# Designing a minibinder for an antitoxin SocA-like Panacea domain

The target is the antitoxin SocA-like Panacea domain-containing protein from Candidatus Thermoplasmatota.

Target sequence: MIPNAMNLRDALAYIAYKTGGTNPFRASRILVLANWLAQERLGRPLVRFKITGFEAGFAVEGLKPILDDPCFERVEGRKEIRWRCEPPRVEHGEILDEAIQIASGLDDLSLNRLIIRDARYRKLLEEGGFQ

Starting binder sequence: NIEELKKEIEKILKAFAKFFGDGFAKEFMEEYKEFLEEVKKNSAEDRKELLEEFMEKLEVLLEGAFDDDFDLEEFLKSQ

Here is the predicted structure of the unmutated complex.
Amino acid sequence: MIPNAMNLRDALAYIAYKTGGTNPFRASRILVLANWLAQERLGRPLVRFKITGFEAGFAVEGLKPILDDPCFERVEGRKEIRWRCEPPRVEHGEILDEAIQIASGLDDLSLNRLIIRDARYRKLLEEGGFQ
Amino acid sequence: NIEELKKEIEKILKAFAKFFGDGFAKEFMEEYKEFLEEVKKNSAEDRKELLEEFMEKLEVLLEGAFDDDFDLEEFLKSQ
């Protein structure tokens, strides 16, 4: 079986590298945007993950143990996470780049609202993530 | 014990304002109020379980926003 989804670690690493610094809140929203774009363009999500979700917001599960990787650097005094190693090679990085660009234009509240007000959010909550 | 659970949930929602901003915290407070209306339709035993589940989900969400050395229990004591 050839896996089609990139693992969550590589996706998170890519995001942390390309943004120059992120956090779990923003990275979670970027991951959802990327998967929605991929669903439109490829007919499938890029990354499999589960969420803990409310109507008002959500968190991607499983990020904390991933962030224990020493290539993830926490900026002291800031809640920012950077990837300090060679960036992982990812399929469809241009889709992740677009999701990153969409998020870069929005503050946290607006970014969250973009996700939770999208018609696709209800399905995401019902399914508990991307399988 | 239900009233204690409600107090703990409200403390967590107030912490949301510090880490996510007032607008974000307001939206969760509105969702909590709607949840409380649904909770009232249940037995006392079921209401406790629903509140515990709601609180646990909030804790997961809030802890997902912080670094590894954040202690939610210690933070709530300071509030």

All structures here are computer models, and the binding outcomes are predictions drawn from them rather than measurements.

## Design 1: E31N

E31N is predicted to destabilize the complex severely. In the starting design, Glu31 on binder helix 2 rests against target Phe54 and Glu55 and hydrogen-bonds to the backbone of the Glu55–Ala56 loop. Asparagine removes a nearby like charge but is shorter, and may not reach that backbone. The variant has no reliable placement on the target.

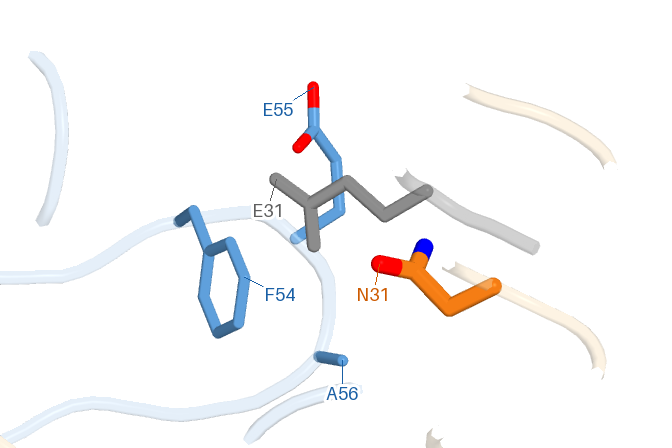
E31N beside target Phe54, Glu55 and Ala56, with the old side chain gray, the new one orange and target residues blue. Each close-up shows one of several predicted models, with close polar atoms joined by dashes; the text follows the consensus of the predictions, so the two can differ.

## Design 2: E31Q/D68S

Together, E31Q/D68S are also predicted to destabilize the complex greatly, leaving its geometry uncertain. Glutamine keeps the length of binder Glu31 but not its charge, while serine cannot replace the salt bridge from binder loop residue Asp68 to target Arg74. Either loss could be responsible.

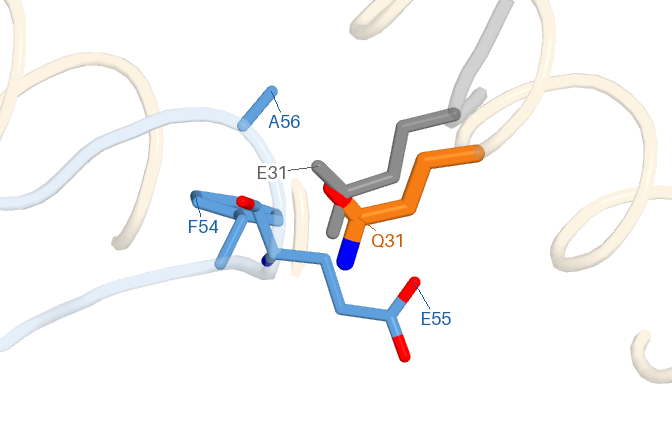
E31Q with target Phe54, Glu55 and Ala56.

## Design 3: F24L

F24L is predicted to stabilize the complex and becomes the running best. On binder helix 2, Phe24 touches target Phe25, Leu109 and Asn112, whereas leucine retains only Phe25. The contacts do not explain the gain.

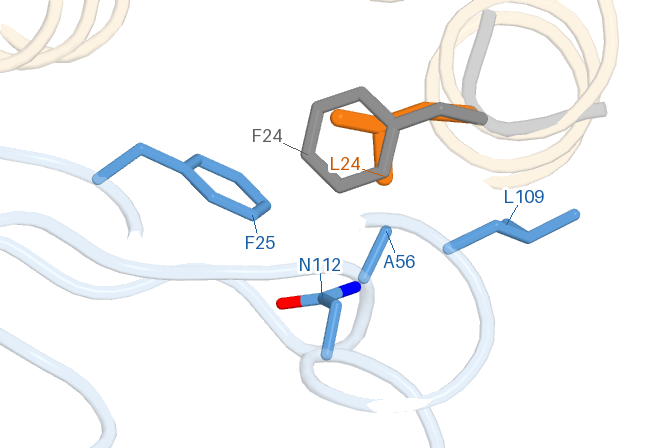
F24L among target Phe25, Ala56, Leu109 and Asn112.

## Design 4: E34Y

With E34Y, predicted stability is essentially unchanged, so the running best stays. Glu34 on binder helix 2 lies near the like-charged target Glu55, and tyrosine finds no lasting partner. Binder Glu31 also loses its close approach to that charge, suggesting that these repulsions cost little.

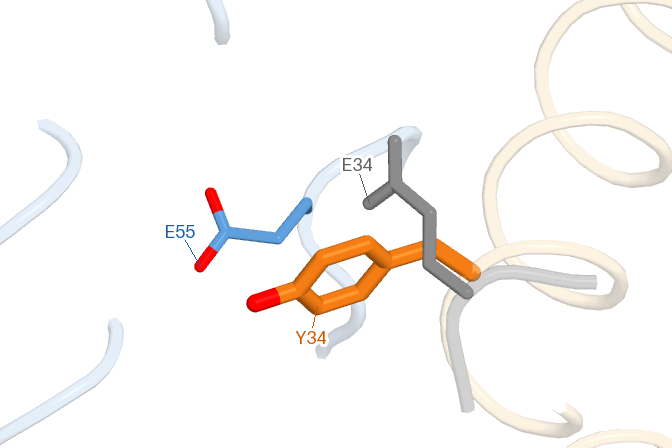
E34Y near target Glu55.

## Design 5: K57L

K57L is predicted to destabilize the complex sharply, and no dependable binding arrangement emerges. Lys57 on binder helix 3 lies along target Thr52 and Phe54 and hydrogen-bonds to the backbone of Gly53. Leucine offers a hydrophobic surface but lacks the reach and polar tip that this exposed strand probably requires.

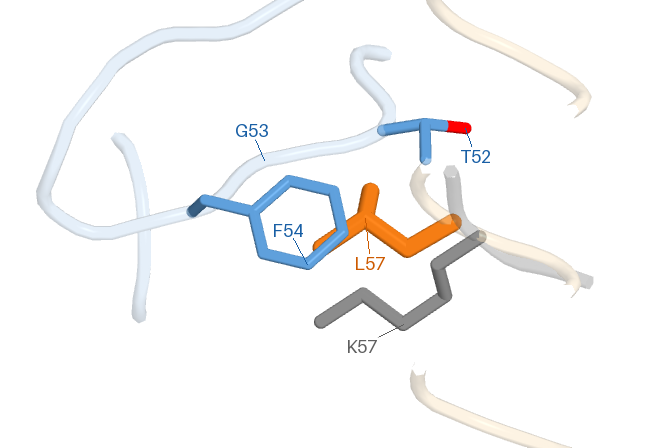
K57L, laid onto the earlier design's pose, with target Thr52, Gly53 and Phe54.

## Design 6: K57M/L61G

A large predicted destabilization follows K57M/L61G, again without a trustworthy pose. Methionine resembles binder Lys57 in shape but cannot donate its hydrogen bond. Glycine removes the side chain of binder Leu61, which covers target Phe54, Phe58 and Ala59, and may also loosen helix 3. The two effects cannot be separated.

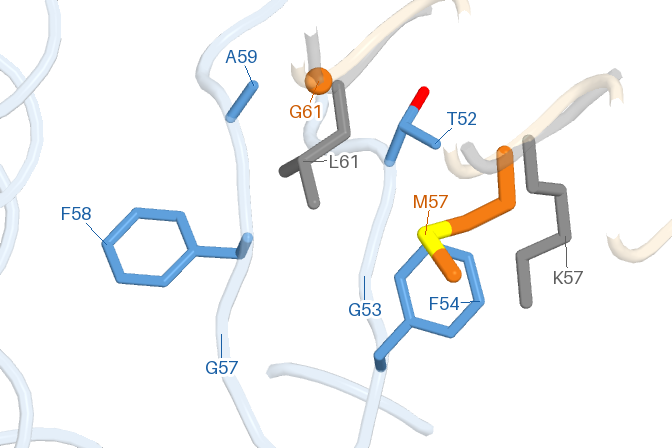
K57M/L61G, laid onto the earlier design's pose, with target Thr52, Gly53, Phe54, Gly57, Phe58 and Ala59.

## Design 7: L24P

L24P is predicted to destabilize the complex strongly. Binder position 24 trades its contact with target Phe25 for one with Leu109. Proline lacks a backbone amide hydrogen and restricts the chain, so it may distort helix 2 as well as uncovering the target's aromatic ring.

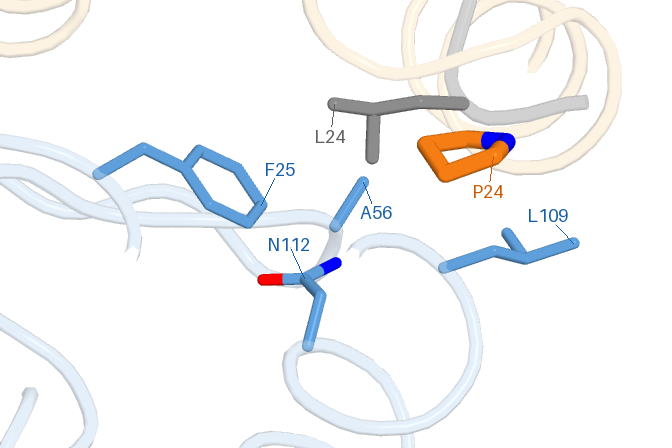
L24P among target Phe25, Ala56, Leu109 and Asn112.

## Design 8: F54L

Although chemically conservative, F54L in binder helix 3 is predicted to destabilize the complex substantially. Both side chains touch the target's own Phe54, but with leucine, binder Lys57 loses its hydrogen bond to target Gly53. A new salt bridge from binder Glu63 to target Lys64 does not compensate. The larger ring may help seat the helix against the strand.

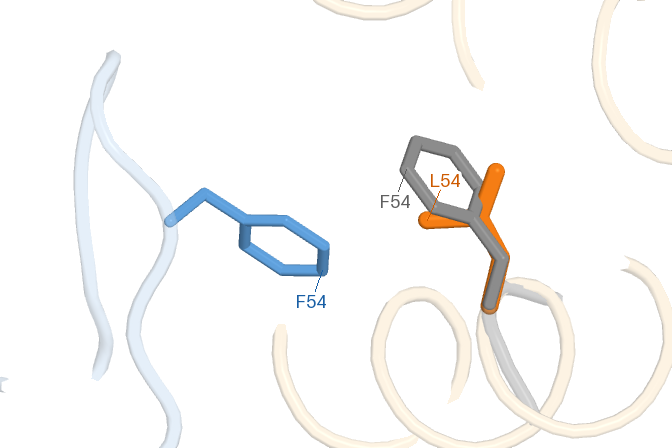
Binder edit F54L against the target's Phe54.

## Design 9: G23S

G23S leaves the predicted stability about where it was and is not kept. Serine on binder helix 2 turns a glancing contact with target Leu109 into a fuller one, while binder Asp68 loses its salt bridge to target Arg74. These changes may cancel, or both may be minor.

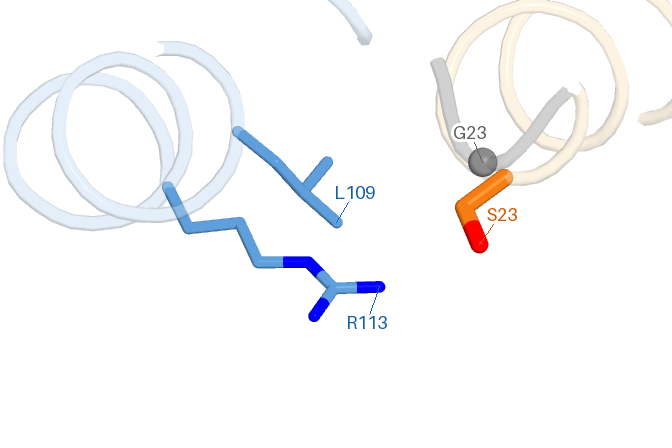
G23S near target Leu109 and Arg113.

## Design 10: G64M

G64M is predicted to stabilize the complex greatly, and it joins F24L in the running best. Gly64 on binder helix 3 only grazes target Pro24 and Ala59. Methionine settles against both and extends to Phe25 and Phe58, so its flexible, nonpolar chain appears to fill a vacant hydrophobic hollow.

Its neighbors gain contacts too: binder Leu61 now reaches target Thr52, and binder Phe66 meets target Pro24 and Leu67. Replacing glycine may also steady the helix.

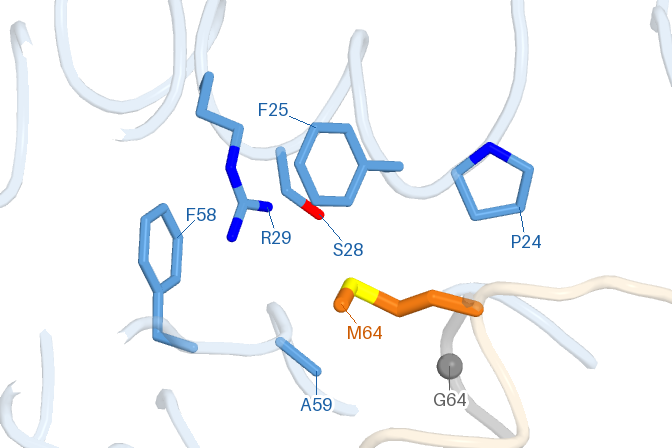
G64M among target Pro24, Phe25, Ser28, Arg29, Phe58 and Ala59.

## Design 11: E31N/A65N

The pair E31N/A65N is predicted to destabilize the complex heavily. Binder Asn31 touches only target Ala56, and the loop hydrogen bonds are gone. On helix 3, where Ala65 has no steady partner, Asn65 contacts target Phe25 and hydrogen-bonds to its backbone, but binder Met64 loses that residue. Binder Leu61 and Phe66 also lose contacts, and a new salt bridge from binder Glu27 to target Arg117 is no rescue. Design 1 suggests that E31N could suffice to explain the decline.

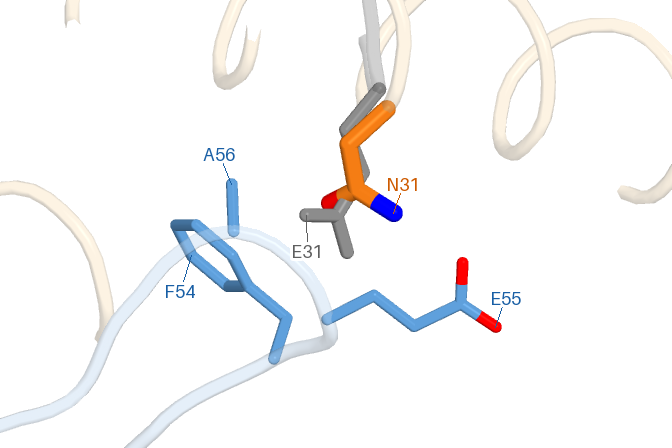
E31N with target Phe54, Glu55 and Ala56.

## Design 12: F66A

For F66A, the prediction is a much less stable complex. Phe66, in the binder loop after helix 3, nestles among target Pro24, Leu67, Arg74 and Ile81, while alanine merely brushes Lys79. Binder Leu61 also leaves target Thr52, and binder Met64 leaves target Phe25. The ring therefore seems to anchor this whole end of the interface.

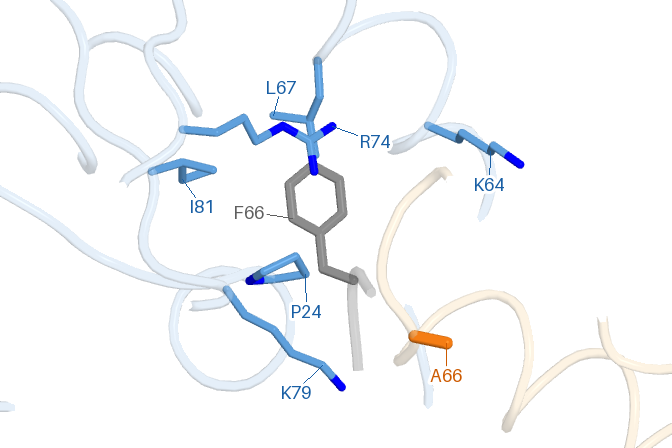
F66A among target Pro24, Lys64, Leu67, Arg74, Lys79 and Ile81.

## Design 13: E27D

E27D is predicted neither to stabilize nor to destabilize the complex appreciably, and the running best stands. Both acids on binder helix 2 form a salt bridge with target Arg113, whose long, flexible side chain can probably accommodate the shorter partner.

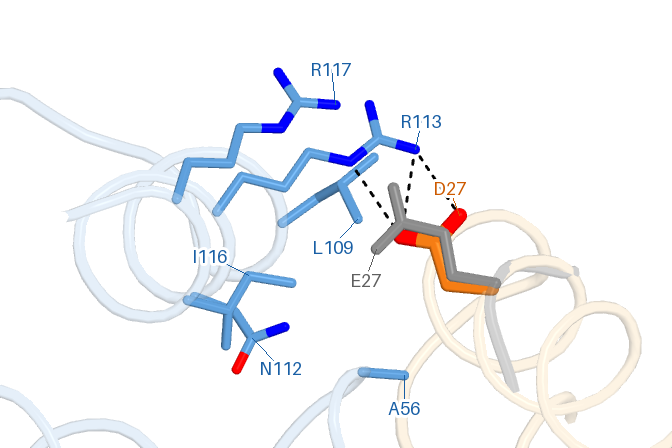
E27D with target Ala56, Leu109, Asn112, Arg113, Ile116 and Arg117.

## Design 14: K57Q/F66W

K57Q/F66W is predicted to destabilize the complex drastically, with no convincing placement of the binder. Glutamine is shorter than binder Lys57 and uncharged, so it may miss the target's Gly53 backbone. Tryptophan may be too bulky for the site that binder Phe66 occupies. Neither edit is tested alone, so the cause remains open.

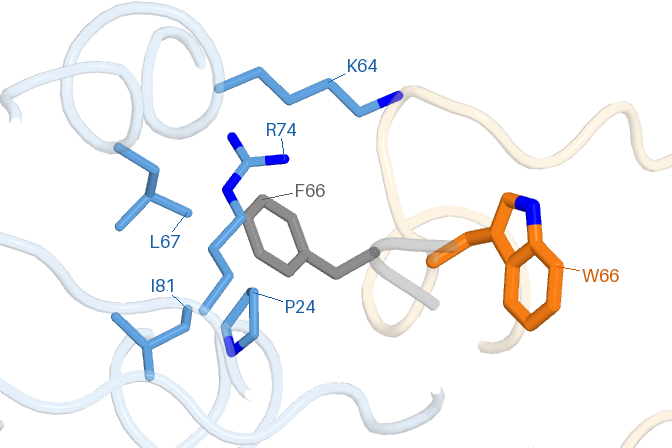
F66W among target Pro24, Lys64, Leu67, Arg74 and Ile81.

## Design 15: L24F/L61I

Combined, L24F/L61I are predicted to stabilize the complex, and both enter the running best. The restored binder Phe24 keeps target Phe25 and adds Asn112. Binder Ile61 meets the same target residues as leucine (Thr52, Phe54, Phe58 and Ala59) with different branching, and binder Asp67 gains contact with target Lys79.

Neither edit can take sole credit. Since leucine is preferred at position 24 in design 3, either that preference depends on the surroundings or L61I outweighs the reversion.

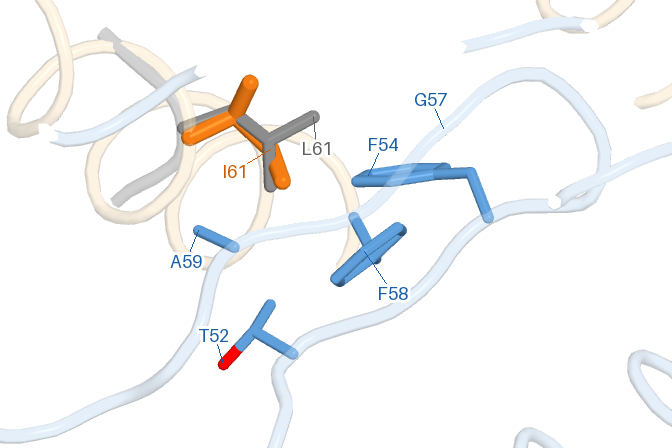
L61I against target Thr52, Phe54, Gly57, Phe58 and Ala59.

## Design 16: E31Y/A65T

With E31Y/A65T, the complex is predicted to be markedly destabilized. Binder Tyr31 lies against target Phe54, Glu55 and Ala56 and hydrogen-bonds to Glu55, but gives up glutamate's bonds to the loop backbone. Binder position 65 moves from grazing target Lys79 to touching Phe25. Meanwhile, binder Lys57 loses its bond to target Gly53, and binder Ile61 loses target Thr52. Either edit might have disturbed the fit along this strand.

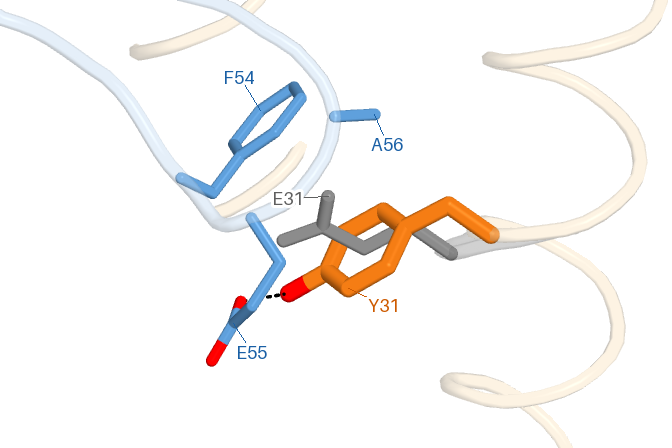
E31Y with target Phe54, Glu55 and Ala56.

## The final design

The best overall is design 15, which differs from the start by L61I/G64M. Its modeled interface is confident, and its complex is predicted to be far more stable than the starting one.

Final binder sequence: NIEELKKEIEKILKAFAKFFGDGFAKEFMEEYKEFLEEVKKNSAEDRKELLEEFMEKLEVILEMAFDDDFDLEEFLKSQ

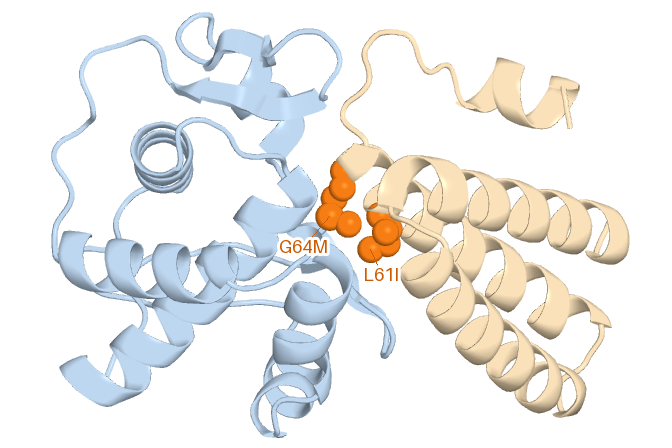
The whole final complex, with the target pale blue, the binder pale orange and side chains that differ from the start as orange spheres.

## What this target wants from a binder

The predictions favor close hydrophobic coverage. Around target Phe54, that means binder Phe28 and Leu58 (both untested), phenylalanine rather than leucine at binder position 54, and isoleucine or leucine at 61. Methionine at binder position 64 suits the hollow by target Pro24, Phe25 and Ala59, and phenylalanine at 66 suits the site by target Leu67 and Ile81. Binder position 24 can cover target Phe25 with leucine or phenylalanine.

They also favor long, charged side chains that hydrogen-bond to the target backbone: binder Glu31 to Glu55 and Ala56, and binder Lys57 to Gly53. Every design replacing either is predicted to be much less stable, though many carry a second edit. Binder position 27 accepts either acid opposite target Arg113, and positions 23 and 34 appear tolerant.

The models argue against proline at binder position 24, glycine at 64, alanine at 66, and giving up a backbone hydrogen bond merely to remove a nearby like charge.